# Substitutions in an antibody Fv against a SnoaL-like protein

The target is a SnoaL-like domain-containing protein from Actinomycetes. Its site spans helices, a strand and adjoining loops.

Target sequence: MPRTPQAVFADHGNRLGTGNLDLISQNYTEDAVLITPEGVLRGRQGVKDGIGRLLADLPDADWQLTPQFAGNVLFLQWTATSATHQATDGVDTFVFRDGLISAQTVRYTLTPRTA

Starting Fv: VH: EVQLVESGGGLVQPGGSLRLSCAASGFTFYKYAMNWVRQAPGKGLEWVGEIESYIFEYTTHYAESVKGRFTISRDDSKNSLYLQMNSLKTEDTAVYYCARDFYASLFVPPNDNGKDPWGQGTTVTVSS VL: DIVMTQTPLSLSVTPGQPASISCKSSQSLQYSDDYARLNWVLQKPGQSPQRLIYETKLRDSGVPDRFSGSGSGTDFTLKISRVEAEDVGVYYCMQHFNPGTFGQGTKLEIK

Predicted complex (target, then binder):
């Protein structure tokens, strides 16, 4: 019984909070793609690589999220602030299939924090 | 530190109503889904229901045993969670706890991370 | 609601000995991944409940490694490799596959 996109996104957020890349990647299909300005990362390993970089860029960050769902697609605006860096322009698109994430785009600009 | 303090319990007759409150402090309340859990005397824990955060438009879910009789609400400006209990039955006698979600979330600021304490509970007794 | 059944309901253990608690759900708690939506929670005497294990087998921060979780589908186990006096309390499995339900609890005592 497939989860709704809302349920998958909620679980994704919870798993991101753990930092456990194996756990996180398993909300993605085995053939999922993560598309970034630097290129396309494929499969669950590609997801681990891309999410791993995001979490390394913004460790223990304070996140603000504004989701907009339309059917099996989520448009997500976000900001994140860590001790040393911030992203004020985060934008993701998620595509869901059969209760999993099948595709995701990610774009943000990493900048040092201003005091 | 994270604190959750329940209030509003008491003695009430079957068919009566009570409203429980939970005051939250020490974390960014509005980012969390919140839960009510109860424990009848000498019994185990029973999940009562949840209310989601603003991200999911405060959608509520209830255990079948209370659906239609209990209503969960929240006021993020007051860091408060509520449980309106109507048509109370003797089997609703329990200590009622409020609790955050049981797992970590990226939605949470770093200073709100860690273990999620439950409140100390408020006692509801439904008796003739 | 998903029914969670724990066995045993009561357990008396000599300090230093292992303990094992079983939890069975009325339906699968697992989607297409290796992690079921199953937590283990401990309520120590006079205290509010605390989470020990989440996602079947991941220990919460600060939980000793003598606690381990395992299982899949409908069958789950919590193991304590060496019971200590501080482990006394009631252990619950709890599912969050559909809005949560708890097992009946397993009371752990030292003999």
């Amino acid at each position: 019984m497939p989860r709704t996109p809302q349920a998958v996104f909620a679980d994704h957020g919870n798993r991101l909070g753990t930092g456990n890349l194996d756990l996180i990647s398993q909300n993605y299909t085995e053939d999922a793609v993560l598309i970034t300005p630097e290129g396309v990362l494929r499969g669950r390993q590609g997801v681990k690589d891309g999410i791993g970089r995001l979490l390394a860029d913004l460790p223990d960050a304070d996140w603000q999220l504004t989701p907009q769902f339309a059917g099996n697609v989520l448009f997500l605006q976000w900001t994140a602030t860590s001790a040393t860096h911030q992203a004020t322009d985060g934008v993701d698109t998620f595509v869901f299939r059969d209760g999993l994430i099948s595709a995701q785009t990610v774009r943000y600009t990493l900048t040092p924090r201003t005091a | 530190e994270v604190q959750l303090v329940e209030s509003g319990g008491g003695l009430v007759q079957p068919g009566g109503s009570l409203r429980l409150s939970c005051a939250a402090s020490g974390f960014t309340f509005y980012k969390y889904a919140m839960n009510w859990v109860r424990q009848a005397p000498g019994k185990g824990l029973e999940w009562v229901g949840e209310i989601e955060s603003y991200i999911f438009e405060y959608t509520t879910h209830y255990a079948e045993s209370v659906k239609g009789r209990f209503t969960i609400s929240r006021d993020d400006s007051k860091n408060s969670l509520y449980l309106q209990m109507n048509s109370l039955k003797t089997e609703d006698t329990a200590v009622y706890y409020c609790a955050r979600d049981f797992y970590a979330s990226l939605f949470v600021p770093p200073n709100d991370n860690g273990k999620d304490p439950w409140g100390q509970g408020t006692t509801v007794t439904v008796s003739s | 609601d998903i029914v969670m059944t724990q066995t045993p309901l009561s357990l008396s253990v000599t300090p230093g000995q292992p303990a094992s608690i079983s939890c069975k759900s009325s339906q699968s708690l697992q989607y297409s991944d290796d992690y079921a939506r199953l937590n283990w929670v401990l309520q120590k005497p006079g205290q509010s409940p605390q989470r020990l294990i989440y996602e079947t087998k991941l220990r919460d921060s600060g939980v000793p490694d003598r606690f381990s979780g395992s299982g899949s589908g409908t069958d789950f186990t919590l193991k304590i490799s060496r019971v200590e006096a501080e482990d006394v309390g009631v252990y619950y499995c709890m599912q969050h596959f559909n809005p949560g339900t708890f097992g009946q609890g397993t009371k752990l005592e030292i003999k």

All structures and changes in binding described here are predictions, not measurements. Numbering is sequential along each chain. Antibody residues are labelled heavy or light; all others belong to the target. Each trial modifies the incumbent, the best design so far.

## Trial 1: light Tyr37, His54 and Ile58

The light chain takes tyrosine in place of Arg37, histidine in place of Tyr54 and isoleucine in place of Leu58. The originals respectively form a salt bridge with target Asp11, contact Thr18 and graze Leu23.

Predicted affinity decreases sharply. Light Tyr37 only brushes Asp11, and the other two disengage. Lost charge pairing, including light Asp33 with Arg15, may contribute.

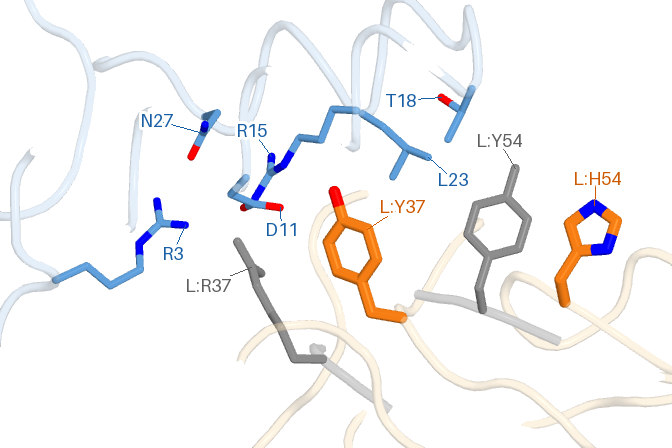
Light Tyr37 and His54 (orange) and their predecessors (gray), with target Asp11, Arg15 and Thr18 (blue). Here and below, any dashes link polar atoms that lie close in one sampled model; the description keeps to bonds found in a majority of the models.

## Trial 2: heavy Tyr104, Val106 and Trp107

Heavy CDR3 receives tyrosine in place of Ala104, valine in place of Leu106 and tryptophan in place of Phe107. The originals cover target Gly13, Leu16, Gly17, Trp63 and Leu65.

The combination is predicted to be harmless, without displacing the incumbent. Heavy Val106 keeps leucine's backbone hydrogen bond to Gly13 but loses Trp63, which heavy Trp107 reaches, possibly compensating.

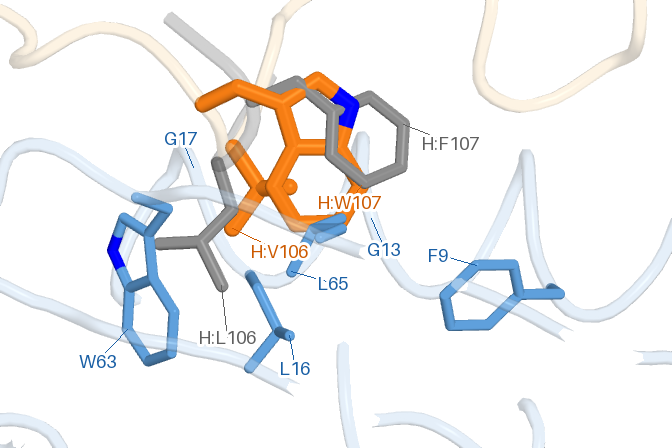
Heavy Val106 and Trp107 with target Gly13, Trp63 and Leu65.

## Trial 3: heavy Met106, light Gln33 and His34

Methionine goes in place of heavy Leu106, glutamine in place of light Asp33 and histidine in place of light Asp34. The originals bond to Gly13, Arg15 and Gln26, respectively.

Predicted affinity decreases greatly. The complex cannot be modelled reliably, so contacts offer no explanation.

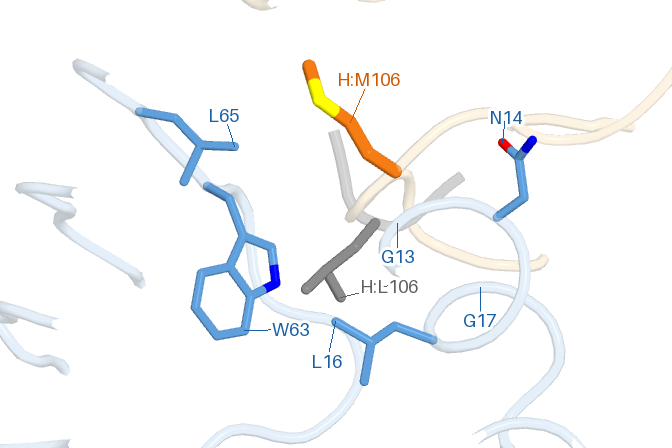
Heavy Met106 with target Gly13, Leu16 and Trp63.

## Trial 4: heavy His110, light Val35 and Ser54

This trial puts histidine in place of heavy Pro110, valine in place of light Tyr35 and serine in place of light Tyr54. Proline touches Asp60, while the tyrosines respectively hydrogen-bond to Asp22 and contact Thr18.

The set is predicted to be very harmful. All three interactions disappear, although light Val35 retains Leu23. The shorter light side chains probably lack the necessary reach.

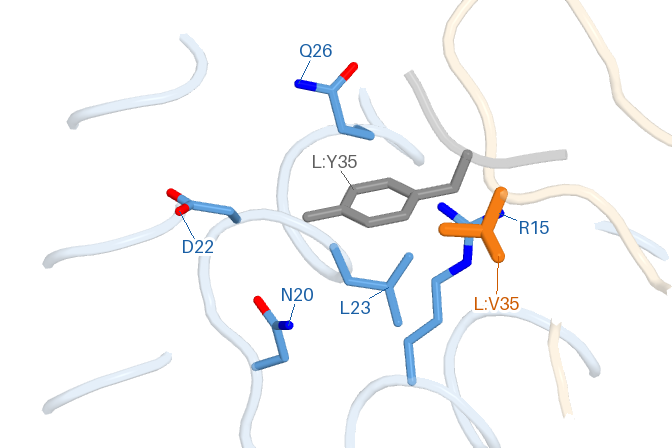
Light Val35 with target Asp22, Leu23 and Gln26.

## Trial 5: heavy Asp30, Val55 and Val56

The heavy chain takes aspartate in place of Tyr30, which hydrogen-bonds to target Gln64. Valines go in place of heavy Ile55 and Phe56, which cover a patch including Phe9, Leu65 and Phe69.

Predicted affinity is essentially unchanged, and the incumbent stays. The Gln64 bond is lost, but both valines touch Phe9, suggesting that small hydrophobic groups suffice here.

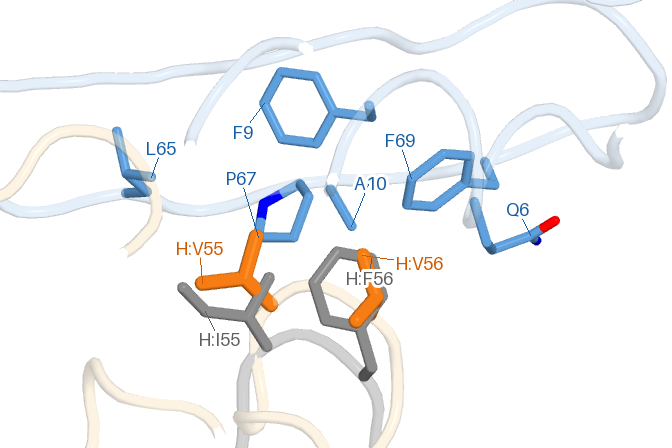
Heavy Val55 and Val56 with target Phe9, Leu65 and Phe69.

## Trial 6: heavy Val56 and Arg113, light Leu31

Valine stands in place of heavy Phe56, arginine in place of heavy Asn113 and leucine in place of light Tyr31. Phenylalanine contacts Gln6, Phe9, Ala10 and Phe69, asparagine has no stable partner, and tyrosine touches Arg3.

Predicted affinity increases, and all three substitutions carry forward. Valine preserves those contacts, while leucine only grazes the target. Heavy Arg113 hydrogen-bonds to the Ala61 backbone, and heavy Glu57 to Gln6. These added bonds may explain the gain, though no substitution is tested alone.

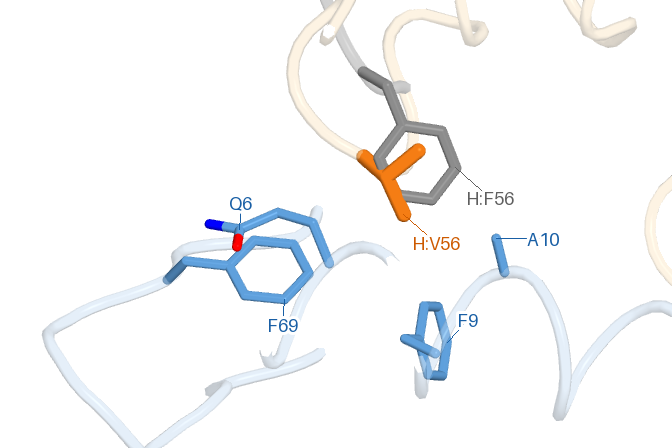
Heavy Val56 with target Gln6, Phe9, Ala10 and Phe69.

## Trial 7: heavy Ser110, light Ile29 and Thr32

The substitutions are serine in place of heavy Pro110, isoleucine in place of light Leu29 and threonine in place of light Ser32. Proline rests against Asp60 and Ala61, leucine lacks lasting contacts, and the original serine hydrogen-bonds to Arg44.

The predicted effect is neutral, so none is kept. Threonine still bonds to Arg44, presumably through the hydroxyl it shares with serine, while heavy Ser110 skims Asp60.

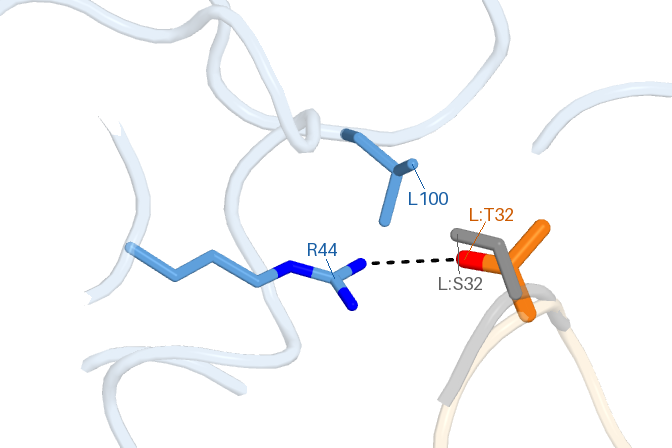
Light Thr32 with target Arg44 and Leu100.

## Trial 8: heavy Val57, light Ser33 and Gln35

Valine goes in place of heavy Glu57, serine in place of light Asp33 and glutamine in place of light Tyr35. The acids bond to Gln6 and Arg15, respectively; tyrosine lies against Leu23 and Gln26.

A large decrease in predicted affinity follows. Valine keeps a Phe69 contact, but both bonds and the tyrosine packing vanish, probably a cumulative loss.

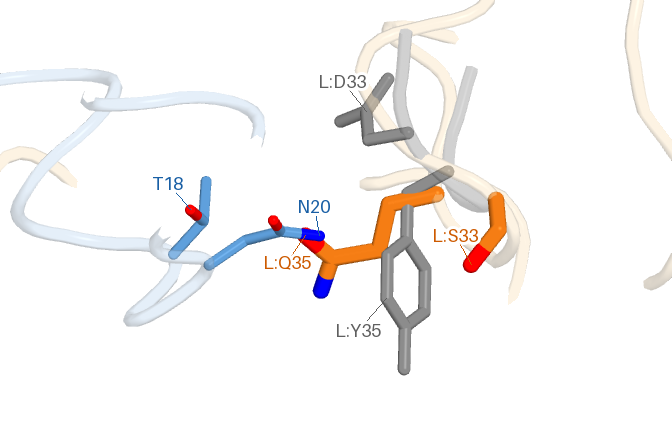
Light Ser33 and Gln35 with target Thr18 and Asn20, the old binder overlaid on the new pose.

## Trial 9: heavy Phe55 and Asn103, light Lys33

This variant has phenylalanine in place of heavy Ile55, asparagine in place of heavy Tyr103 and lysine in place of light Asp33. Isoleucine touches Phe9 and Leu65, tyrosine touches Asn14, and aspartate pairs with Arg15.

Predicted affinity decreases steeply. Asparagine retains Asn14, but phenylalanine misses Phe9 and positively charged lysine cannot pair with Arg15. Either loss could matter.

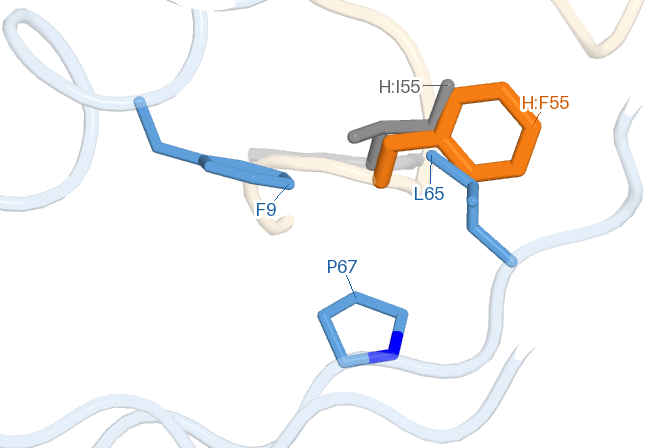
Heavy Phe55 with target Phe9, Leu65 and Pro67.

## Trial 10: heavy Val104, light Thr32 and Lys58

Valine enters in place of heavy Ala104, threonine in place of light Ser32 and lysine in place of light Leu58. Serine bonds to Arg44; the other two merely brush the target.

The set is predicted to be helpful and joins the incumbent. Light Leu31 and Thr32 now meet target Leu23, and light Tyr35 gains Thr18, while valine and lysine remain peripheral. This repacking may outweigh losing light Asp33's salt bridge to Arg15. The same threonine accompanies no gain in trial 7, so credit is uncertain.

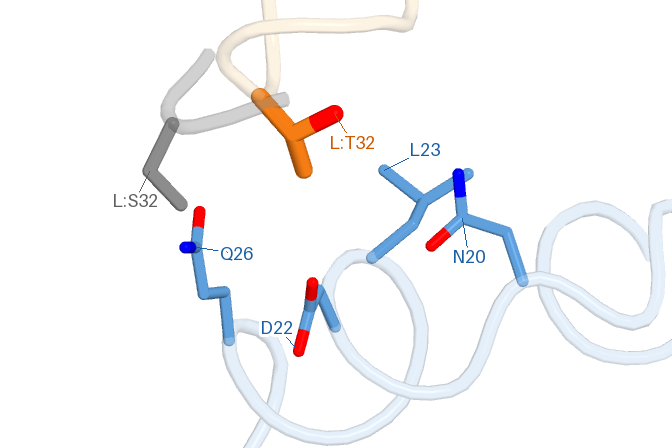
Light Thr32 with target Leu23 and Gln26, the old binder overlaid on the new pose.

## Trial 11: heavy Trp106 and Met107, light Tyr58

This trial puts tryptophan in place of heavy Leu106, methionine in place of heavy Phe107 and tyrosine in place of light Lys58. Leucine's backbone bonds to Gly13, phenylalanine covers Phe9, Gly13 and Leu65, and lysine grazes Thr18.

Predicted affinity decreases. The pose shifts, and methionine gains a backbone bond to Trp63, but the Gly13 and Ala61 bonds break. Tryptophan's bulk may displace the loop.

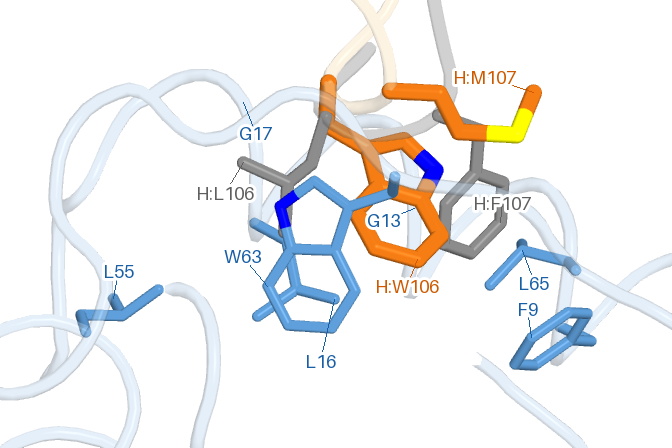
Heavy Trp106 and Met107 with target Gly13, Trp63 and Leu65.

## Trial 12: heavy Thr56 and Ser113, light Tyr31

Threonine stands in place of heavy Val56, serine in place of heavy Arg113 and tyrosine in place of light Leu31. The outgoing residues' partners include Phe9, Ala61 and Leu23, respectively.

Together they are predicted to be very harmful. Tyrosine gains a hydrogen bond to Asp11, apparently too little to offset losing all three of those contacts.

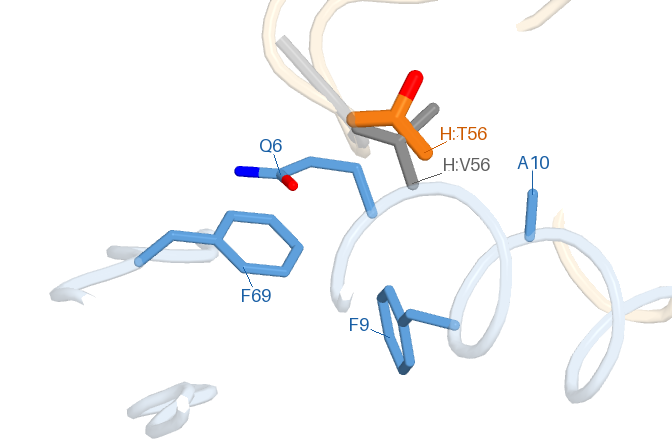
Heavy Thr56 with target Gln6, Phe9 and Ala10.

## Trial 13: heavy Trp54, Phe106 and Tyr107

The heavy chain takes tryptophan in place of Tyr54, phenylalanine in place of Leu106 and tyrosine in place of Phe107. The first two originals hydrogen-bond to the target backbone at Leu65 and Gly13; the third contacts Phe9.

Predicted affinity decreases greatly. Heavy Phe106 packs broadly, reaching Leu55, yet both bonds, the Phe9 contact and the Ala61 bond disappear. Extra bulk seems a poor exchange for backbone hydrogen bonds.

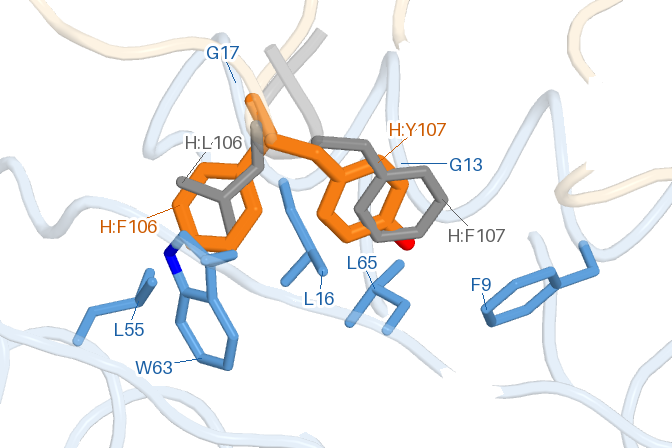
Heavy Phe106 and Tyr107 with target Phe9, Gly13 and Leu55.

## Trial 14: heavy Ile56, Arg105 and Pro106

The heavy substitutions are isoleucine in place of Val56, arginine in place of Ser105 and proline in place of Leu106. Valine contacts target Phe9, serine skims Asn14, and leucine bonds to Gly13.

The predicted harm is large. Isoleucine loses Phe9, arginine adds no firm contact, and the Gly13 bond is lost, plausibly because proline lacks an amide hydrogen and constrains the loop.

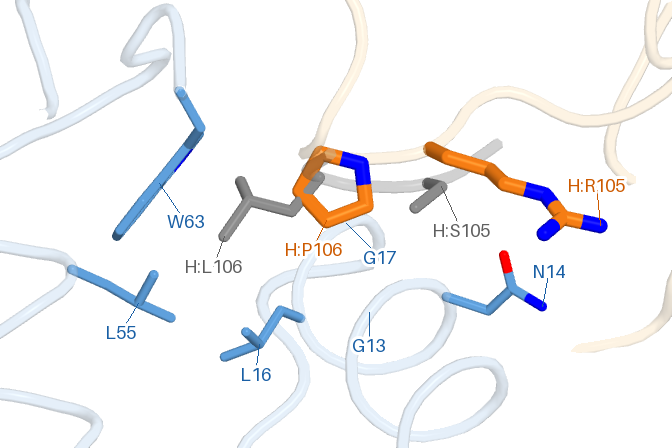
Heavy Arg105 and Pro106 with target Gly13, Asn14 and Gly17.

## Trial 15: heavy Asn31, Thr52 and Trp110

The heavy chain receives asparagine in place of Lys31, threonine in place of Glu52 and tryptophan in place of Pro110. Lysine bonds to target Asp62 and the Trp63 backbone, glutamate grazes Ala10, and proline spans Asp60 to Asp62.

Predicted affinity decreases sharply. Of the three, only tryptophan holds a contact, with Asp60. Losing lysine's salt bridge is a likely contributor.

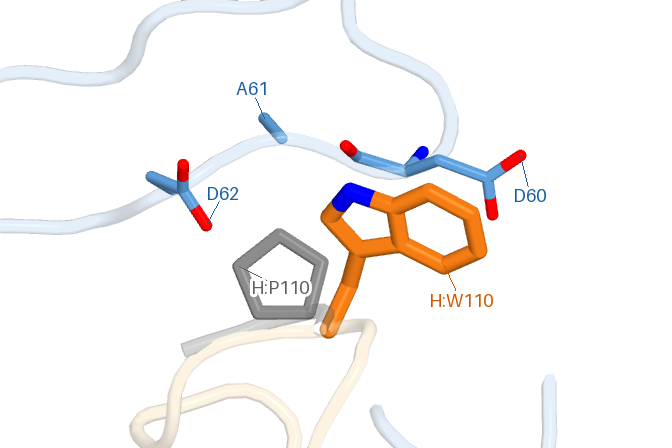
Heavy Trp110 with target Asp60, Ala61 and Asp62.

## Trial 16: heavy Met56 and Ser103, light Ser55

Methionine goes in place of heavy Val56, which touches Phe9. Serines go in place of heavy Tyr103, against Asn14, and light Glu55, which brushes Thr18.

The combination is predicted to be harmful. Heavy Ser103 hydrogen-bonds to Asn14, but methionine misses Phe9, and bonds to Ala61 and Asp11 break elsewhere, suggesting a wider disturbance.

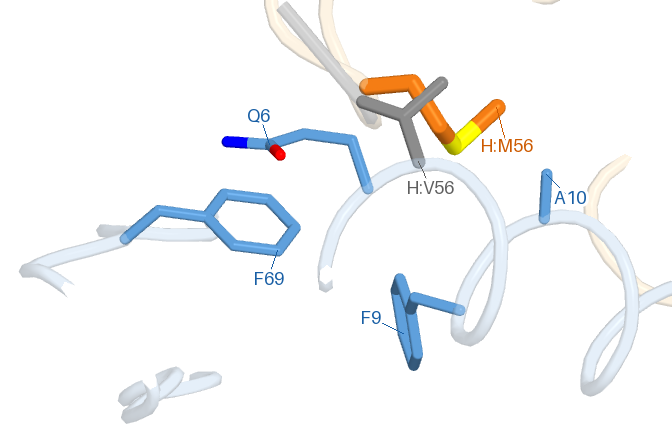
Heavy Met56 with target Gln6, Phe9 and Ala10.

## Trial 17: heavy Arg107 and Gly109, light Pro37

This variant has arginine in place of heavy Phe107, glycine in place of heavy Pro109 and proline in place of light Arg37. The originals respectively cover Phe9 and Leu65, graze Asp62 and pair with Asp11.

Predicted affinity decreases steeply. None of the replacements holds a stable contact, and charged arginine probably suits the hydrophobic patch poorly.

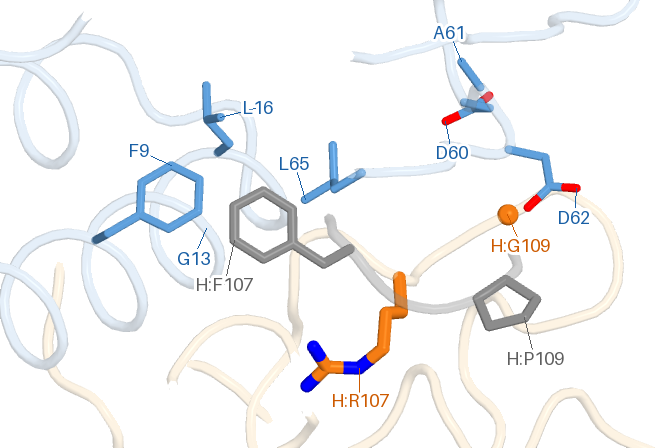
Heavy Arg107 and Gly109 with target Phe9, Asp62 and Leu65.

## The final design and the target's preferences

The best design comes from trial 10 and carries heavy Val56, Val104 and Arg113 with light Leu31, Thr32 and Lys58. Its predicted binding is far better than the starting Fv's, and its interface is modelled confidently.

Final Fv: VH: EVQLVESGGGLVQPGGSLRLSCAASGFTFYKYAMNWVRQAPGKGLEWVGEIESYIVEYTTHYAESVKGRFTISRDDSKNSLYLQMNSLKTEDTAVYYCARDFYVSLFVPPNDRGKDPWGQGTTVTVSS VL: DIVMTQTPLSLSVTPGQPASISCKSSQSLQLTDDYARLNWVLQKPGQSPQRLIYETKKRDSGVPDRFSGSGSGTDFTLKISRVEAEDVGVYYCMQHFNPGTFGQGTKLEIK

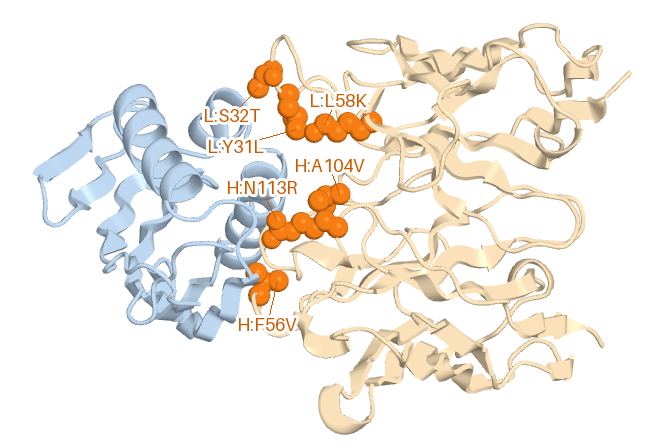
The final complex, with the target pale blue, the binder pale orange and substituted side chains as orange spheres.

Because substitutions come in groups, individual preferences are inferred. The predictions favor a hydrophobic center over target Phe9, Leu16, Trp63 and Leu65: isoleucine or valine at heavy 55, valine at heavy 56, and leucine and phenylalanine at heavy 106 and 107, where a valine and tryptophan pair is also tolerated.

Around it, they favor hydrogen bonds to the target backbone from heavy Lys31, Tyr54, Leu106 and Arg113, and positive charges at heavy 31 and light 37 facing target Asp62 and Asp11. Heavy Glu57 bonds to Gln6, heavy Pro110 fits against the Asp60 loop, and light Leu31, Thr32 and Tyr35 cover target Leu23.

They disfavor aromatics or proline at heavy 106, arginine at heavy 107, replacements at heavy 55 or 56 that abandon target Phe9, and removal of either positive charge.